Q: The target is a DUF7344 domain-containing protein from Natronorubrum.

Target sequence: MDDAQPLQSTTVDELLTVLANHRCRRILWYFRESSTTVASVDDLVRALSDYTSEDESQLVVQLHHSALPRLDELGVLEYDSRSRTVRYWGNSAVESMMDAIAATIPQAVEA

Starting minibinder: MSSSERERLIEEKLEIIKKMLDKIDRILKKFGAKDPKEIRRKFMISFAKEALEVLKKNGIKMSLKEMEKLLEEFLKEN

Predicted starting complex, target first:
């Protein structure tokens, strides 16, 4: 048996790779800071707009077509592209990695 | 902004990125990354894109390809 079940957890390399993406880090930080486990794409765009020069329409495109589908594919969160709804139930491996990265790397390179 | 001030700002961003990548190297080791070189490169590209945003706001236009080349040369030297 080659452990053909989908991985019980996404691999370390896959998680670290997605955390290389600045927008992915900001999305997860949003959920980590808030008590909510559910957010719309619009909620995320408003929260992230303070940290980027991209306008909101560009952020919507980036989240909808790239960041959110990737995080969903890896099982980090659930993204329903029809309703544009994101559900984050928590992920201890991702949160441990985020804590290490956040303590070491400023939120923006300009700092 | 003088030519020397532009060069200094660019070098400052290269120095910051190097320091962050050194820290990323430790994080990749801590969590047992199997292909740390590939992941490190993705962090490097992400940091370069963020630096380009800052440089653009300061009137310095540079492509990602140019920034990657400068960064690779800087990292070999330092």
């Amino acid at each position: 048996m080659d452990d053909a079940q989908p991985l019980q957890s996404t691999t370390v390399d896959e998680l670290l790779t997605v955390l290389a993406n600045h927008r992915c880090r900001r999305i997860l930080w949003y959920f980590r800071e808030s008590s909510t486990t559910v957010a719309s794409v619009d909620d995320l765009v408003r929260a992230l707009s303070d940290y980027t020069s991209e306008d909101e329409s560009q952020l919507v495109v980036q989240l909808h077509h790239s960041a959110l589908p990737r995080l969903d594919e890896l099982g980090v969160l659930e993204y329903d592209s029809r309703s544009r709804t994101v559900r984050y139930w928590g992920n201890s491996a991702v949160e441990s990695m985020m804590d290490a990265i956040a303590a070491t790397i400023p939120q923006a390179v300009e700092a | 902004m003088s030519s020397s001030e532009r060069e200094r700002l660019i070098e400052e961003k290269l120095e910051i990125i190097k320091k962050m990548l050194d820290k990323i190297d430790r994080i990749l080791k801590k969590f047992g990354a199997k292909d740390p070189k590939e992941i490190r490169r993705k962090f490097m590209i992400s940091f370069a894109k963020e630096a380009l945003e800052v440089l653009k706001k300061n009137g310095i236009k540079m492509s990602l390809k140019e920034m990657e080349k400068l960064l690779e040369e800087f990292l070999k030297e330092n």

Every structure and outcome here is a computed prediction, with nothing measured in a lab.

What is the call on changing binder Ile39 to Leu: keep, cut, or indifferent?

A: Indifferent; predicted binding is flat, so the starting design remains the baseline. From the binder's second helix, Ile39 rests against target Asp13 and Leu16. Leucine, similarly sized and hydrophobic, preserves those contacts and adds target Thr17.

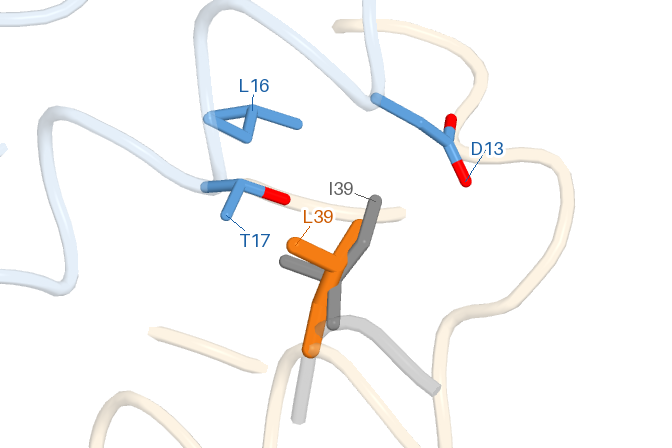
Ile39 to Leu, with the old side chain gray, the new one orange, and target Asp13, Leu16 and Thr17 blue. In every panel, a dashed line is a polar contact in that particular model; a bond that most other predictions lack is treated as absent in the text.

Q: The Phe43 to Met variant and the baseline bind about equally. True or false?

A: False; it is predicted to bind far worse. Phe43, on the binder's second helix, nestles against target Leu19, Ala20 and Ile101. Methionine loses Ile101, and binder Phe47 loses target Ile105. A flexible chain probably fills this hydrophobic patch less well than a broad ring.

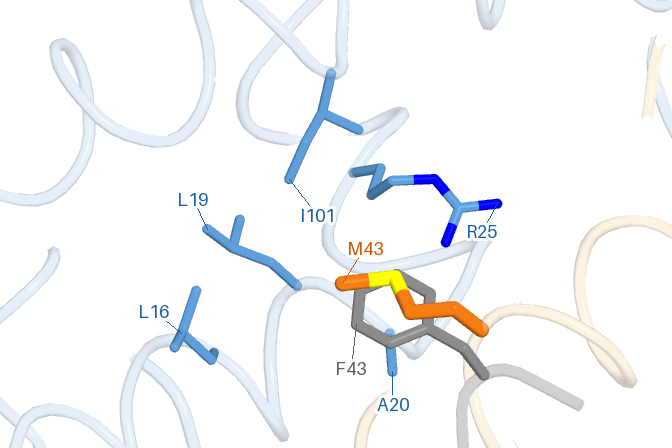
Phe43 to Met, with target Leu19, Ala20 and Ile101.

Q: Is complex formation favored or disfavored by Phe43 to Met together with Ala51 to Arg?

A: Strongly disfavored, in the prediction. Methionine meets target Leu16 and Ala20 but misses Leu19 and Ile101. Farther along the binder helix, Ala51 has no steady partner, and arginine only grazes target Glu110. Losing the ring could alone explain the drop.

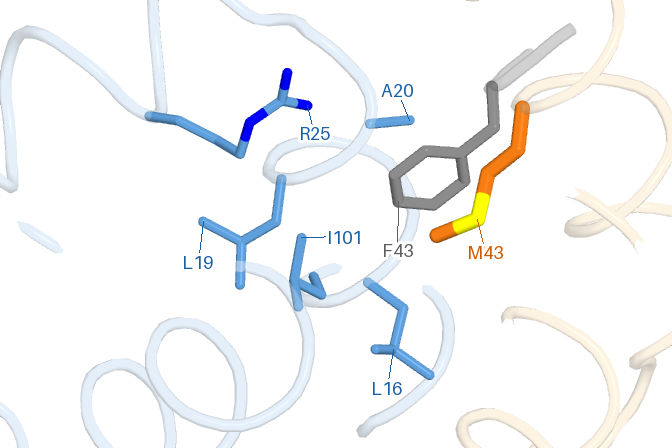
Phe43 to Met in the paired variant, with target Leu16, Leu19, Ala20 and Ile101.

Q: Which binds more tightly, the Leu28 to Pro variant or the baseline?

A: Neither; their predictions look equivalent. Leu28, in the binder's first helix, lies against target Leu16, which proline only brushes. Proline often disrupts helices, but binder Ile24 gains contact with target Ile101, which may help compensate.

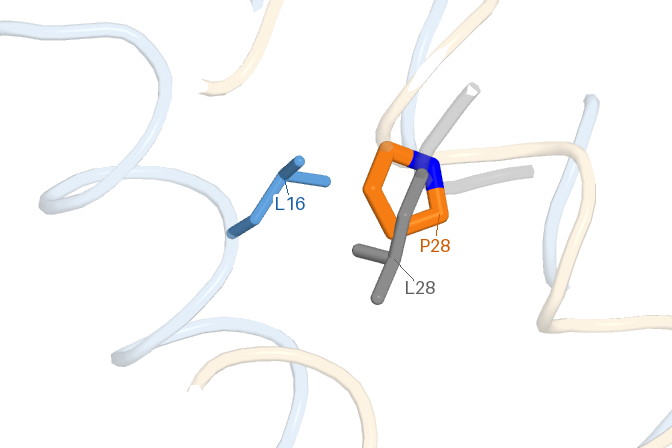
Leu28 to Pro, with target Leu16.

Q: Keep, cut, or indifferent on Ile39 to Phe?

A: Cut; predicted binding worsens. The ring retains target Asp13 and Leu16 and adds Thr17, but the binder shifts. Its Asp35 loses a backbone hydrogen bond to target Asp13, and its Lys42 leaves target Thr17. Since leucine is tolerated, the ring may simply be too bulky.

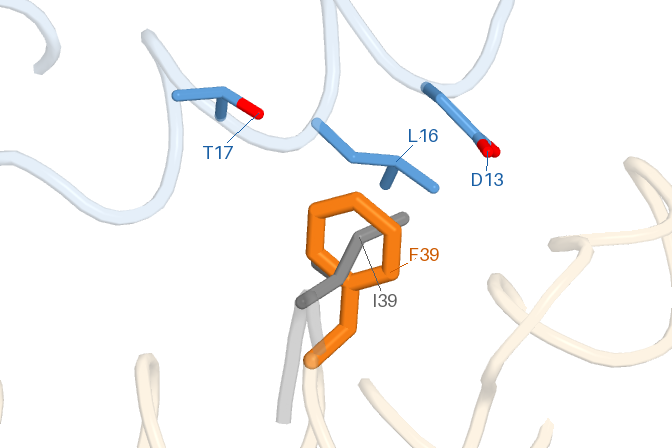
Ile39 to Phe, with target Asp13, Leu16 and Thr17.

Q: True or false: the Phe43 to Asn variant binds about as well as the baseline?

A: False; modelled binding is far worse. The binder cannot be placed reliably, so its new contacts are unknown. A small polar amide presumably makes a poor substitute for the ring against target Leu19, Ala20 and Ile101.

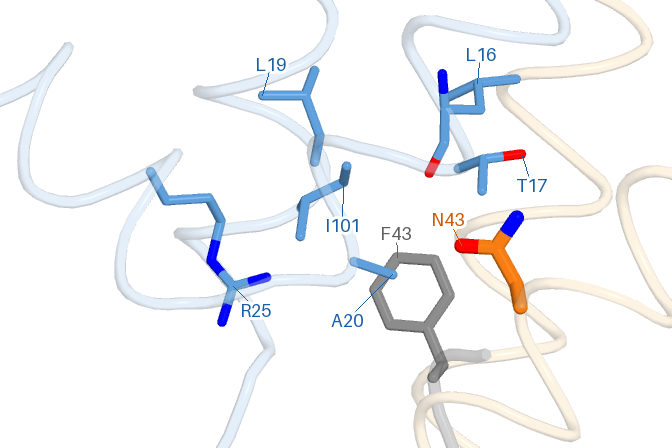
Phe43 to Asn, with target Leu19, Ala20 and Ile101.

Q: Does Ala33 to Gly favor or disfavor the complex?

A: It is predicted to disfavor it strongly. Ala33, in the binder's connecting loop, lightly touches target Val12, Asp13 and Leu16. Glycine only skims Asp13, and binder Leu28 loses target Leu16. Such light contacts hardly explain so large a drop; glycine may also loosen the loop.

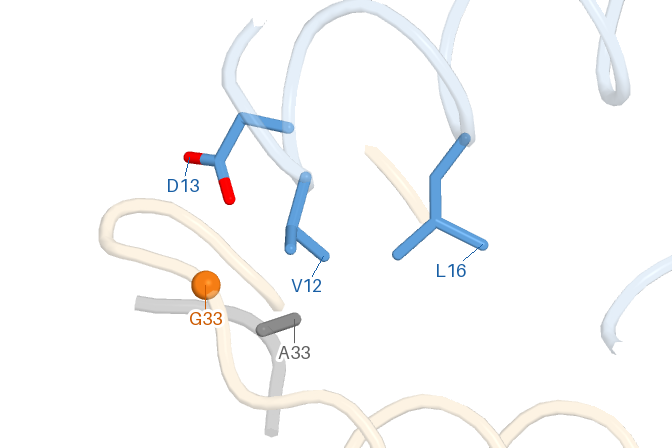
Ala33 to Gly, with target Val12, Asp13 and Leu16.

Q: Compare the baseline with a variant carrying Lys34 to His and Phe43 to Val. Which binds more tightly?

A: The baseline, by a wide predicted margin. There, the loop backbone at binder Lys34 bonds to target Asp13, and Phe43 covers its hydrophobic patch. The variant has no trustworthy placement. Valine may be too small, though neither change is isolated.

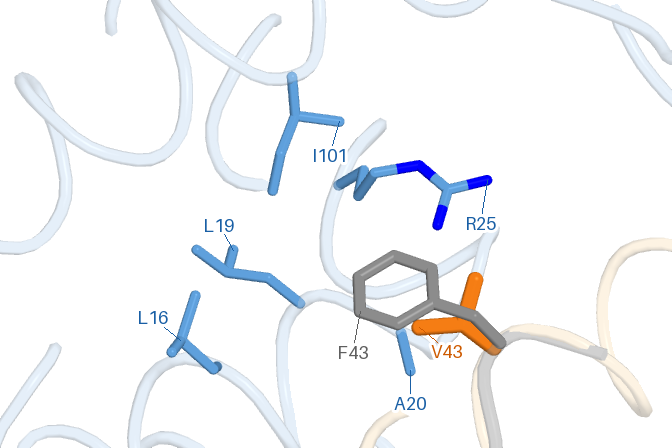
Phe43 to Val, laid onto the baseline's pose, with target Leu19, Ala20 and Ile101.

Q: What is the call on Phe43 to Ile with Phe47 to Tyr?

A: Cut; computed binding falls sharply. Isoleucine holds target Ala20 but loses Leu19 and Ile101. A helical turn away, binder Phe47 leans on target Ile105, whereas tyrosine merely grazes Ala20 and Ile101. The effects are entangled, but hydrophobicity alone seems insufficient at position 43.

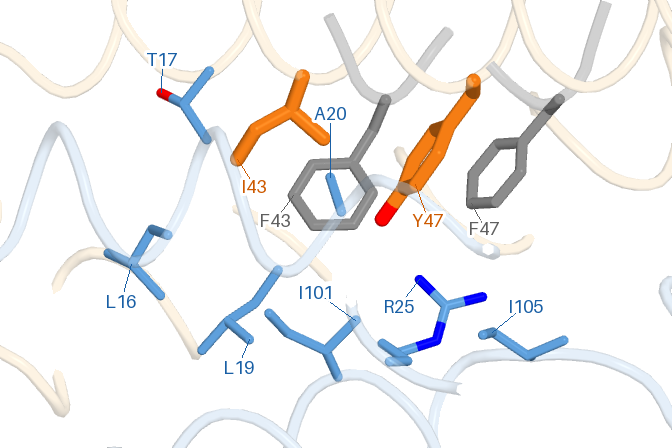
Phe43 to Ile and Phe47 to Tyr, with target Leu19, Ala20, Ile101 and Ile105.

Q: The Asp35 to Asn variant and the baseline bind about equally. True or false?

A: False; the variant is predicted to bind better and becomes the baseline. This binder loop residue keeps its backbone hydrogen bond to target Asp13 and now bonds through its side chain too. The neutral amide can donate a hydrogen bond and probably relieves repulsion between the aspartates. Binder Ser46 also gains a bond to the backbone of target His22.

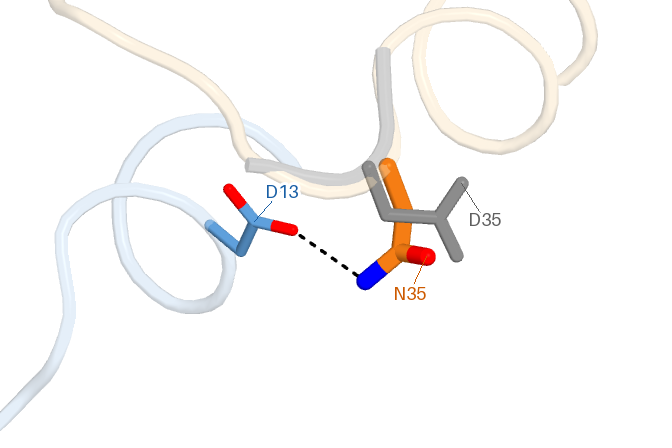
Asp35 to Asn, with target Asp13.

Q: With Asn35 carried forward, is complex formation favored by Phe31 to Ile plus Glu50 to Pro?

A: It is heavily disfavored in the model. In the binder's first helix, position 31 goes from touching target Ser96 and Met97 to Val12, Leu16 and Met97. In the second, Glu50 contacts target His22 and forms salt bridges with Arg25 and Arg26; proline instead meets target Val109. Lost charge pairing and helix distortion are plausible causes, though the changes are not separated.

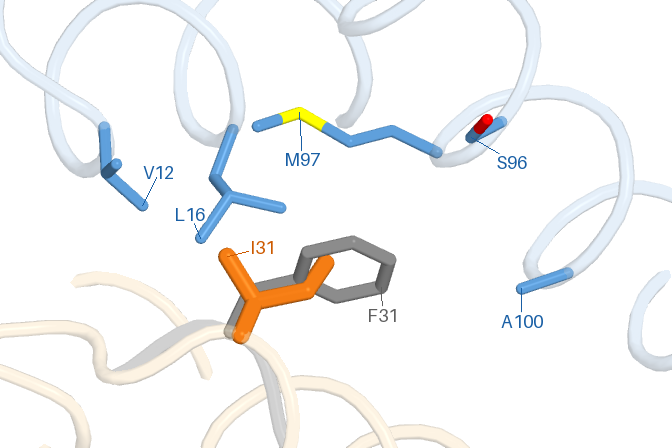
Phe31 to Ile, with target Val12, Leu16, Ser96 and Met97.

Q: Which holds the target more tightly, the Lys29 to Glu variant or the baseline?

A: Neither; they are computed to be about equal. Neither side chain at this first-helix position steadily contacts the target, which probably explains why reversing the charge matters little.

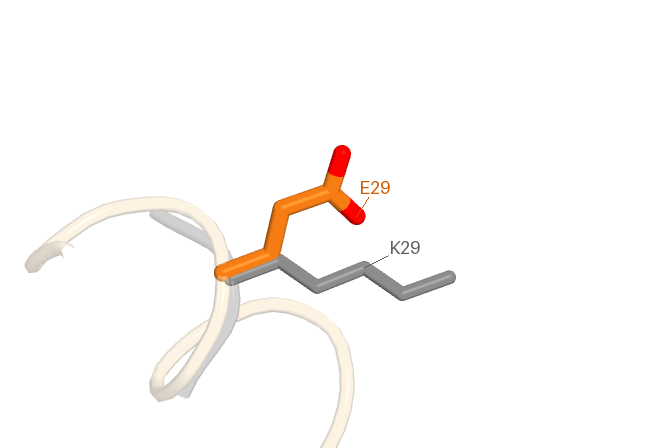
Lys29 to Glu, with no target residue near enough to draw.

Q: Keep, cut, or indifferent on Phe31 to Gln with Val54 to Leu?

A: Indifferent; expected binding is level. Glutamine retains target Met97 but loses Ser96, while binder position 54, on the second helix, trades target Glu110 for Ile105 and Gln107. Binder Glu12 and Lys13 gain contacts as Lys23 and Leu28 lose theirs, so gains and losses may cancel.

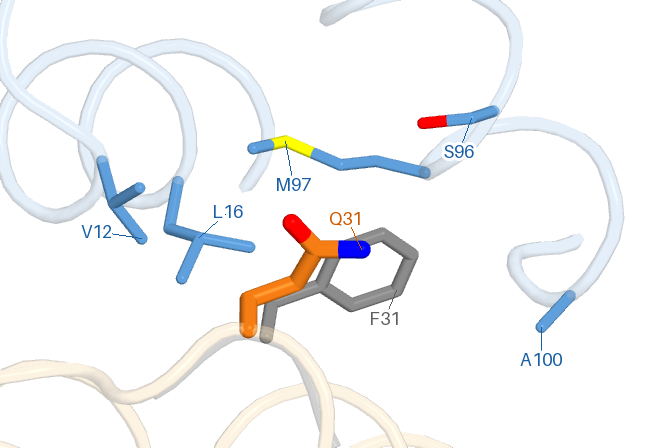
Phe31 to Gln, with target Ser96 and Met97.

Q: True or false: Phe31 to Tyr with Phe47 to His leaves binding about the same?

A: False; predicted binding is worse. Tyrosine keeps target Met97 and swaps Ser96 for Val12. Binder Phe47 only brushes target Arg25 in this baseline, while histidine hydrogen-bonds to target Thr104. Binder Ile27 and Leu28 lose target Ile101 and Leu16, respectively, and that lost packing may outweigh the new bond.

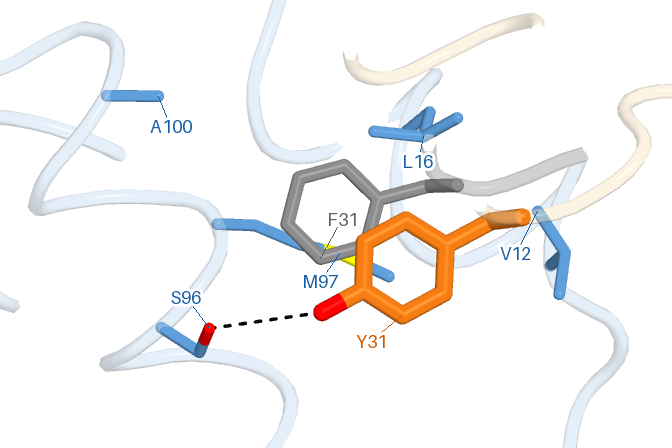
Phe31 to Tyr, with target Val12, Ser96 and Met97.

Q: Is the complex favored or disfavored by Met20 to Gln plus Lys42 to Leu?

A: Neither, according to the prediction. Met20, in the binder's first helix, sits against target Ile105, Pro106 and Val109. Glutamine instead hydrogen-bonds to the backbone of target Thr104, perhaps an even trade. At binder position 42, leucine touches target Thr17 as lysine does.

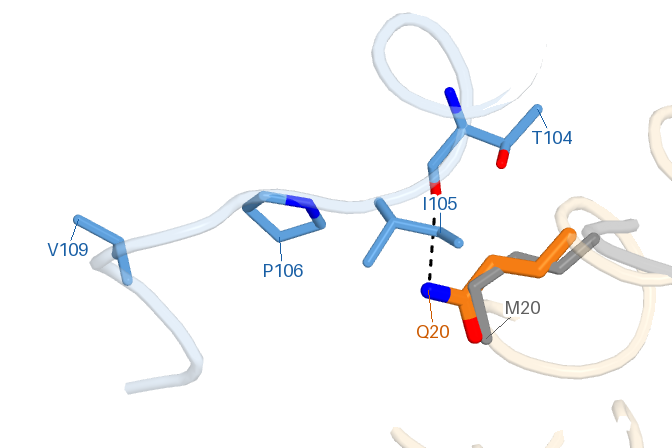
Met20 to Gln, with target Thr104, Ile105, Pro106 and Val109.

Q: Which binds more tightly, the baseline or a variant with Ser46 to Asn and Lys56 to Ser?

A: Neither; modelled binding is similar. Both positions lie on the binder's second helix. Ser46 hydrogen-bonds to the target backbone at Ala20 and His22, whereas asparagine simply rests on Ala20. Shortening Lys56 removes its bond to target Ser53. These bonds may add little, since water can satisfy the same groups.

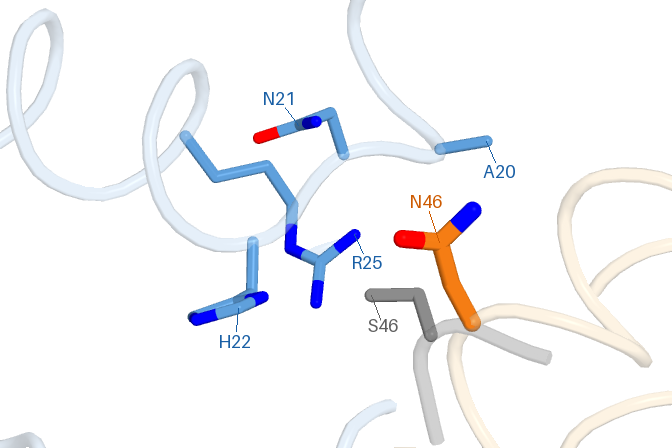
Ser46 to Asn, with target Ala20 and His22.

Q: What is the call on Lys42 to Trp with Lys49 to Glu?

A: Keep; predicted binding improves, making this the baseline. On the binder's second helix, tryptophan maintains lysine's contact with target Thr17, offering a broader surface. Lys49 has no steady partner, but glutamate hydrogen-bonds to target His22. Binder Ile27 also gains target Thr104, and Phe31 gains target Ala100. Less positive charge near the target's arginines may help, but neither change can be credited alone.

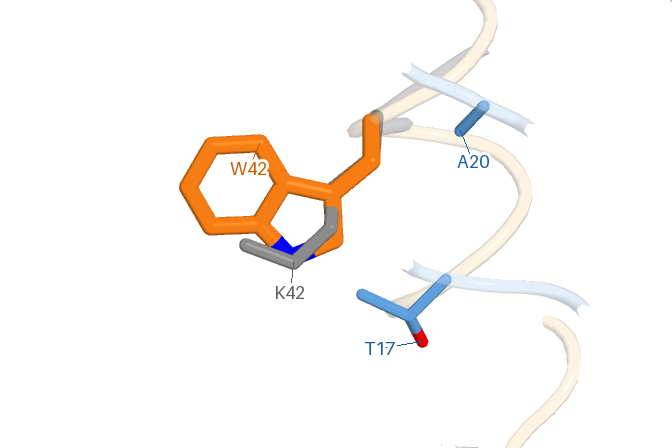
Lys42 to Trp, with target Thr17 and Ala20.

Q: Which design comes out best overall?

A: The one carrying Asp35 to Asn, Lys42 to Trp and Lys49 to Glu. It is predicted to bind better than the start, with a confidently modelled interface.

Its sequence: MSSSERERLIEEKLEIIKKMLDKIDRILKKFGAKNPKEIRRWFMISFAEEALEVLKKNGIKMSLKEMEKLLEEFLKEN

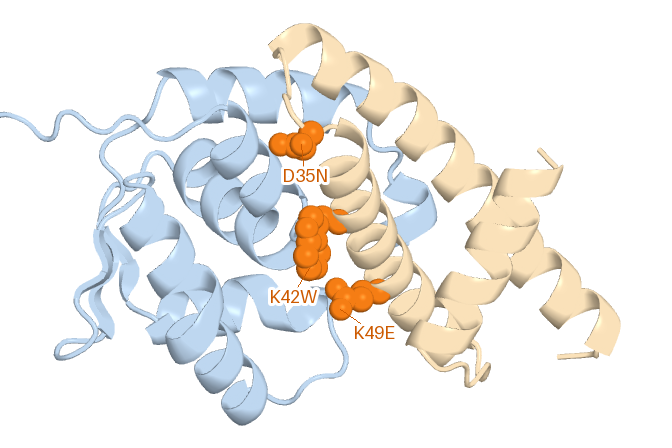
The final complex, with the target pale blue, the binder pale orange, and side chains differing from the start as orange spheres.

Q: What does this target want from a binder?

A: The predictions favor a hydrophobic center built on binder Phe43, against target Leu19, Ala20 and Ile101. Every variant replacing that ring fares far worse. Nearby, binder position 39 suits isoleucine or leucine against target Leu16. Binder Met20, Ile27, Phe31 and Phe47 extend the packing along the target from Ser96 to Val109, although positions 20 and 31 accept glutamine in paired changes.

Around that center, they favor a binder loop with Ala33 and a neutral hydrogen-bond donor, Asn35, facing target Asp13. They also favor Trp42 and Glu49 together, meeting target Thr17 and His22, with acidic Glu50 retained opposite target Arg25 and Arg26.

They argue against replacing binder Phe43, putting phenylalanine at 39 or glycine at 33, and against pairing Ile31 with Pro50 or Tyr31 with His47.